The target was a histidine kinase/HSP90-like ATPase domain-containing protein from Methylocystis echinoides.

Target sequence: MTIAGPDPSGGEWRRTFDGEREGIRLSLAWIEEIAQGLDLAEDQFYALRLCAEELITNSVLHNAGRARNGDRLHLRLTLAAQADRVALTVEDNGAYFDIVSAPAKTADQPLDQLQPGGLGVGLVKRFASRLDYAQTEFGNKVVAAFYRPP

Starting minibinder: MGPMLRLLVEIAREYYEERGLPVDDPLASPSADPVQRRVDILRALDRFPDFRDYVLERLARRRRR

Nothing was measured in a lab; every structure and outcome here was a computational prediction.

## Mutant 1

For G2D+L8P, the prediction was greatly weakened binding relative to the starting design. Our binder's Gly2 had grazed the target's Glu53, and Leu8 had rested on its Leu50. Now no reliable pose emerged. Proline may have disrupted the first helix, or aspartate repelled Glu53.

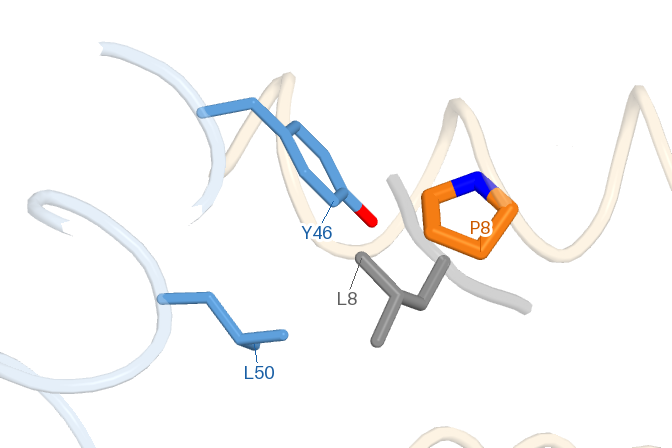
L8P near target Tyr46 and Leu50, with the old side chain gray, the new one orange and target residues blue. In every panel, a dashed line is a polar contact in that particular model; a bond that most other predictions lack is treated as absent in the text.

## Mutant 2

Given R43Q+R52W+L59I+A60I, the target was predicted to find our binder a far looser partner. In the third helix, Arg52 had hydrogen-bonded to the target's backbone at Arg126 and Phe127, which tryptophan could hardly reproduce. Leu59 and Ala60 had touched target Tyr46. Without a trustworthy pose, we couldn't assign blame.

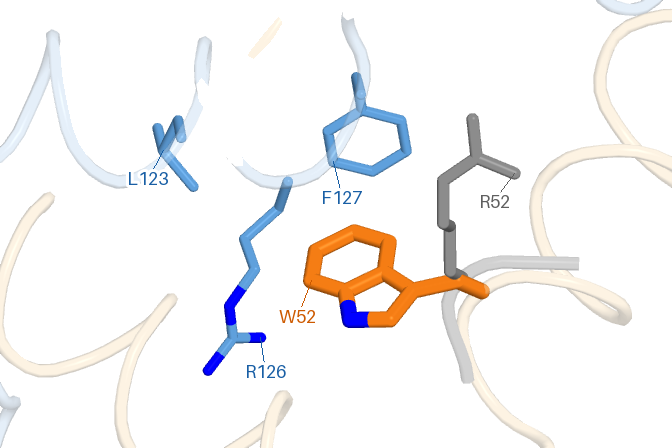
R52W, laid onto the earlier pose, beside target Arg126 and Phe127.

## Mutant 3

Against the current lead, still our starting design, P3E+M4Q+V39R likely lost on predicted binding. Glu3 paired with target Arg49, but Gln4 gave up methionine's contacts with target Glu53. In the second helix, Arg39 left target Leu119 for Ala107 and Leu111. The new polar bonds apparently didn't cover the losses.

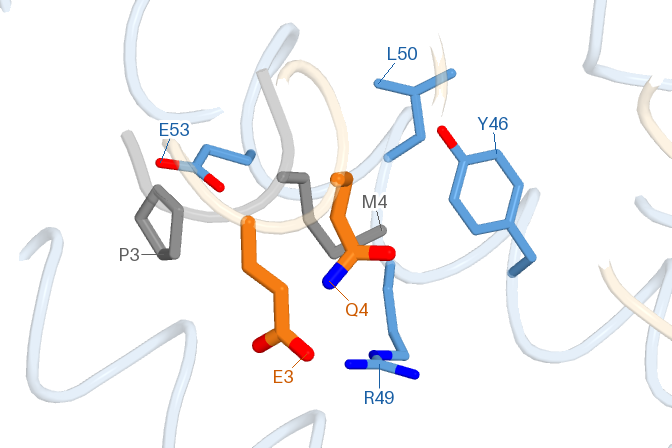
M4Q and P3E beside target Tyr46, Arg49, Leu50 and Glu53.

## Mutant 4

V39W+R52L badly underperformed the current lead in the prediction, with no dependable pose. Tryptophan may have crowded target Leu119, where valine had fitted, and leucine couldn't supply Arg52's hydrogen bonds.

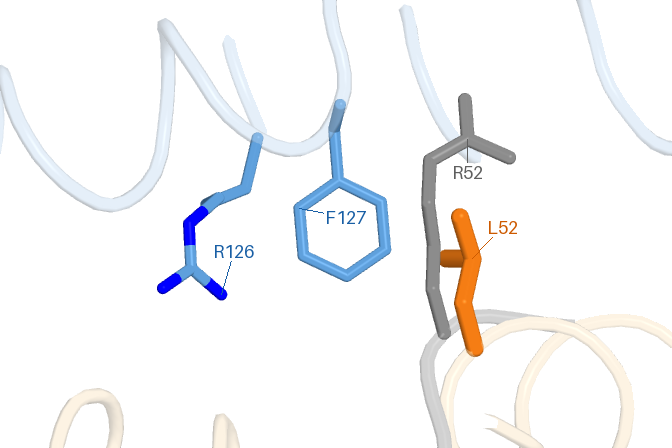
R52L, laid onto the earlier pose, beside target Arg126 and Phe127.

## Mutant 5

The P3A+M4L+V39A+L42Q mutant was modelled to bind far less strongly than the current lead. Again the pose was unresolved. Leu42 had nestled against the target's Leu119, Gly122 and Leu123, a greasy patch that plausibly suited glutamine poorly.

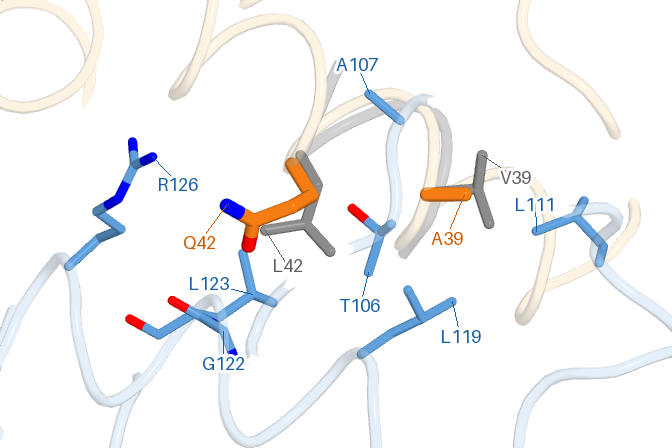
L42Q and V39A near target Leu111, Leu119, Gly122 and Leu123.

## Mutant 6

With L8R+L42N introduced, predicted affinity fell sharply. Both new side chains bonded to target Glu54, but the binder shifted, and Arg38, Ile41 and position 42 all left target Leu123. Losing that hydrophobic packing probably mattered more.

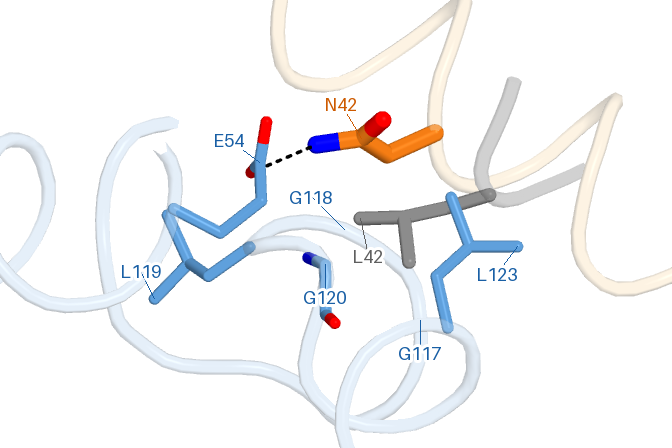
L42N near target Glu54, Leu119 and Leu123, with the old binder laid onto the new pose.

## Mutant 7

For L42Q+R52A, the computed verdict was weaker binding than the current lead's. Gln42 kept target Gly122 but lost both neighboring leucines. Ala52 still touched target Phe127, without arginine's hydrogen bonds. Either loss could have been responsible.

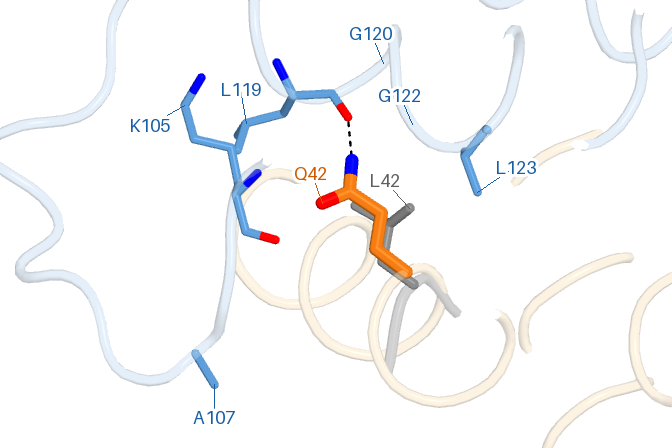
L42Q near target Leu119, Gly122 and Leu123.

## Mutant 8

Given S31D+V39A+L42I, the target was expected to find our binder a tighter partner. Ile42 stayed hydrophobic, kept leucine's contacts and added target Arg126. Ala39 only brushed the target, and the loop residue Asp31 made no lasting contact. Isoleucine looked the likeliest contributor, though we never saw it alone. All three mutations went forward.

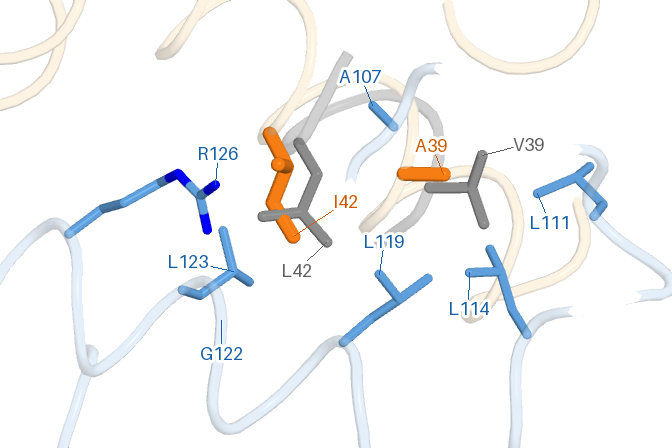
L42I and V39A near target Leu111, Leu119, Leu123 and Arg126.

## Mutant 9

Against this new lead, G2S+D33S+R37V+L56I likely won on predicted binding. Ser2 gained a hydrogen bond to target Glu53, while Met4 and Leu5 lost theirs. Ile56 kept leucine's target partners, Asp43, Tyr46, Ala47 and Phe127, and Arg52 picked up a salt bridge to that Asp43. Positions 33 and 37 stayed off the interface. No single cause stood out, and all four were kept.

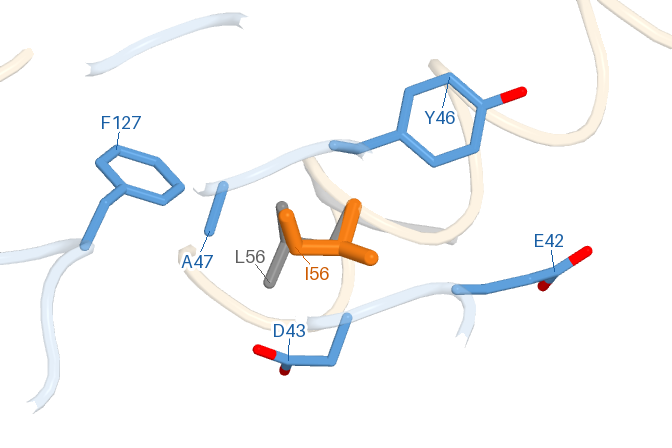
L56I among target Asp43, Tyr46, Ala47 and Phe127.

## Mutant 10

L45I+I56V+A60E+R63Q was computed to trail the current lead by a wide margin. Ile45 preserved its contacts, and Gln63 hydrogen-bonded to target Arg49. But the shorter Val56 lost target Tyr46 and Ala47, and Glu60 put negative charge beside target Glu42, two plausible costs.

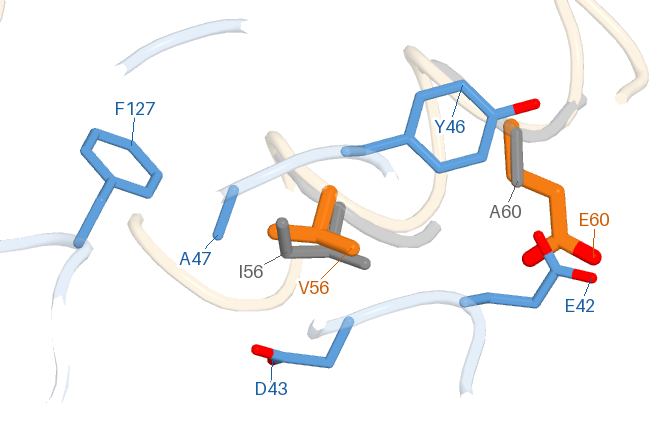
I56V and A60E near target Glu42, Tyr46 and Ala47.

## Mutant 11

The D46V+D53E+I56V mutant was predicted to bind much less strongly than the current lead. Valine at 46 erased a salt bridge to target Arg126, and Val56 held only target Asp43. Glu53 of the binder avoided aspartate's close approach to that same acid, apparently too little compensation.

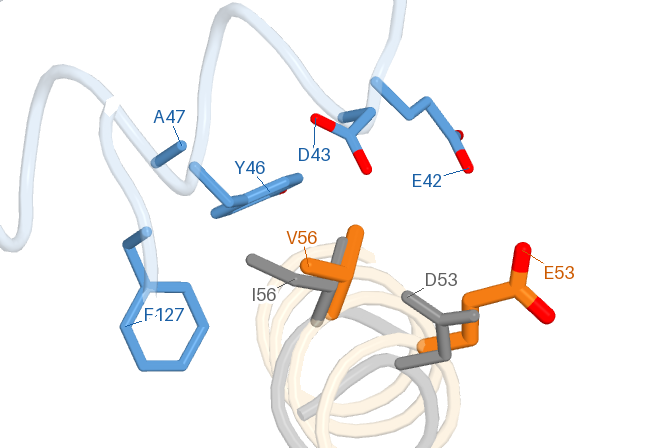
I56V and D53E near target Asp43, Tyr46 and Phe127.

## Mutant 12

With M4K+D53S+L59K introduced, modelled affinity dropped steeply. Lys4 paired with target Glu53, but sat near the positive Arg49 and abandoned Leu50. Lys59 lost target Tyr46, and Ser53 made no lasting contact. Trading two hydrophobic contacts for lysines probably hurt.

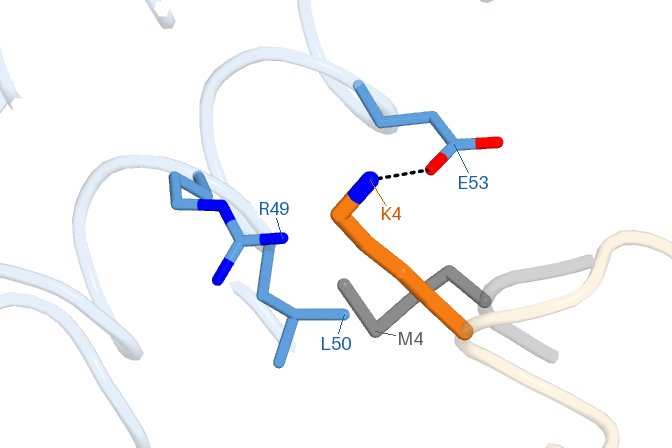
M4K beside target Arg49, Leu50 and Glu53.

## Mutant 13

For M4L+I42Q+I56L, the call was much weaker predicted binding than the current lead's. Leu4 lost target Arg49, and Leu56 kept isoleucine's partners, although Arg52's salt bridge vanished. Gln42 hydrogen-bonded to the target's backbone but stopped packing against Leu119, Leu123 and Arg126, again suggesting a poor place for an amide.

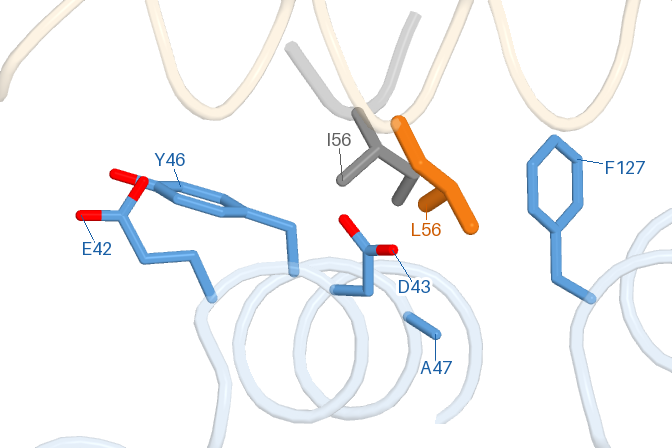
I56L among target Asp43, Tyr46, Ala47 and Phe127.

## Mutant 14

Given D53A+R63E, the target was predicted to find our binder a tighter partner. Ala53 removed a negative charge near target Asp43. Arg63 had simply leaned on target Tyr46; glutamate added a hydrogen bond there and a salt bridge to Arg49, despite the nearby acidic Glu32. Better charge matching probably helped, and the pair joined the current lead.

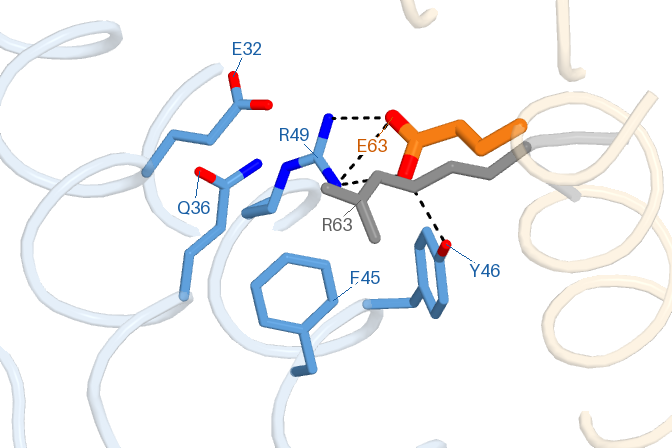
R63E near target Glu32, Tyr46 and Arg49.

## Mutant 15

Against the current lead, I41M+I42V+L45I+R52L likely lost heavily on predicted binding. Met41 scarcely reached target Leu123, Val42 lost target Leu119 and Arg126, and Ile45 lost target Phe127. Leu52 forfeited arginine's salt bridge and hydrogen bonds. Staying hydrophobic in the second helix seemed insufficient without the right shape.

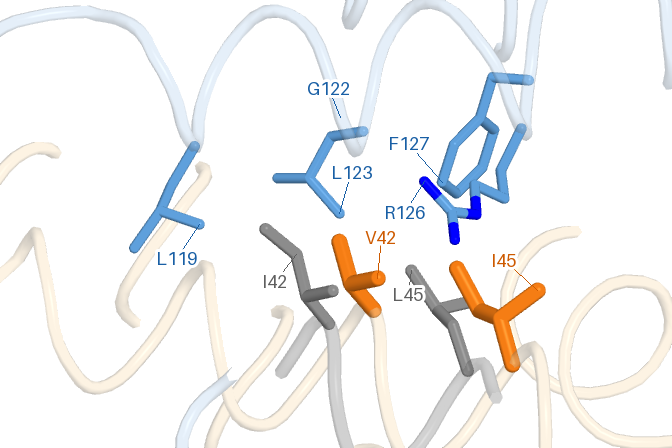
I42V and L45I near target Leu119, Leu123, Arg126 and Phe127.

## Mutant 16

M4Q+I42F+I56V ranked far below the current lead in predicted binding. Gln4 added a hydrogen bond to target Glu54 and Phe42 kept isoleucine's partners, but the pose moved, and Val56 retained only target Glu42. Phenylalanine's bulk or valine's short reach may have been responsible.

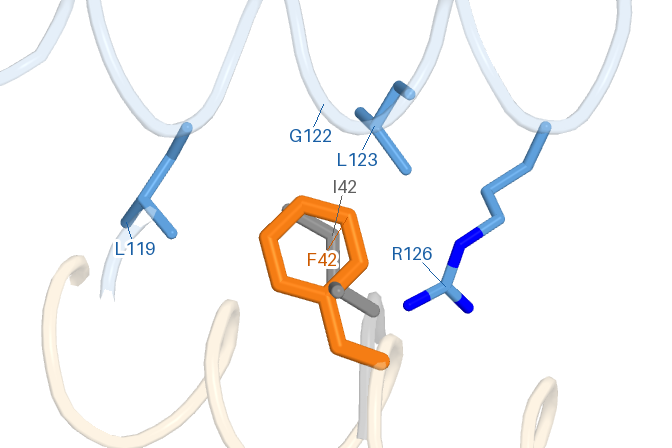
I42F beside target Leu119, Gly122, Leu123 and Arg126.

## The overall best

Mutant 14 came out best, with a confidently modelled interface and far better predicted binding than the start. It carried G2S+S31D+D33S+R37V+V39A+L42I+D53A+L56I+R63E.

Final sequence: MSPMLRLLVEIAREYYEERGLPVDDPLASPDASPVQVRADIIRALDRFPDFRAYVIERLARRERR

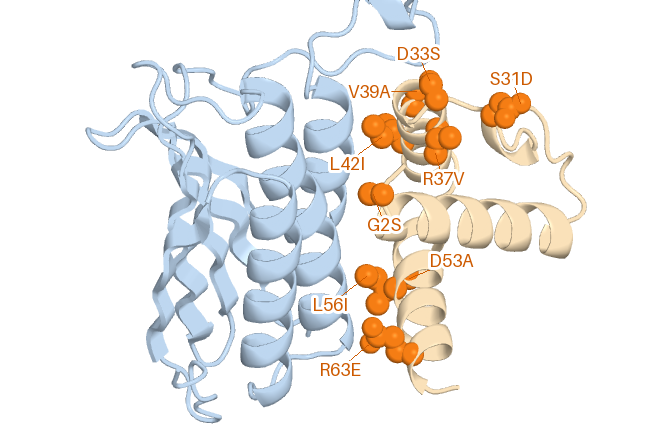
The final complex, with the target pale blue, the binder pale orange and side chains differing from the start as orange spheres.

So what did this target want? Mutations always came in groups, so these lessons were inferences. The predictions favored medium-sized hydrophobic side chains on two patches. Binder Ile41, Ile42 and Leu45 covered the stretch around target Leu119, Leu123 and Phe127, while Val55, Ile56 and Leu59 spanned Phe127 and Tyr46. Binder Met4 and Leu8 added cover for target Leu50.

Around that core, they favored matched charges: binder Arg38 with target Glu54, Asp46 with Arg126, Glu63 with Arg49, and Arg64 with Glu42. Binder Arg52 both paired with target Asp43 and hydrogen-bonded to the target's backbone.

As for what to avoid, predicted binding fell in every mutant that replaced Met4, Leu8 or Arg52, shortened position 56 to valine, or put an amide, valine or phenylalanine at 42. The predictions also leaned against acids at binder positions 53 and 60, facing the target's own acids, and new polar bonds gained at the expense of hydrophobic packing.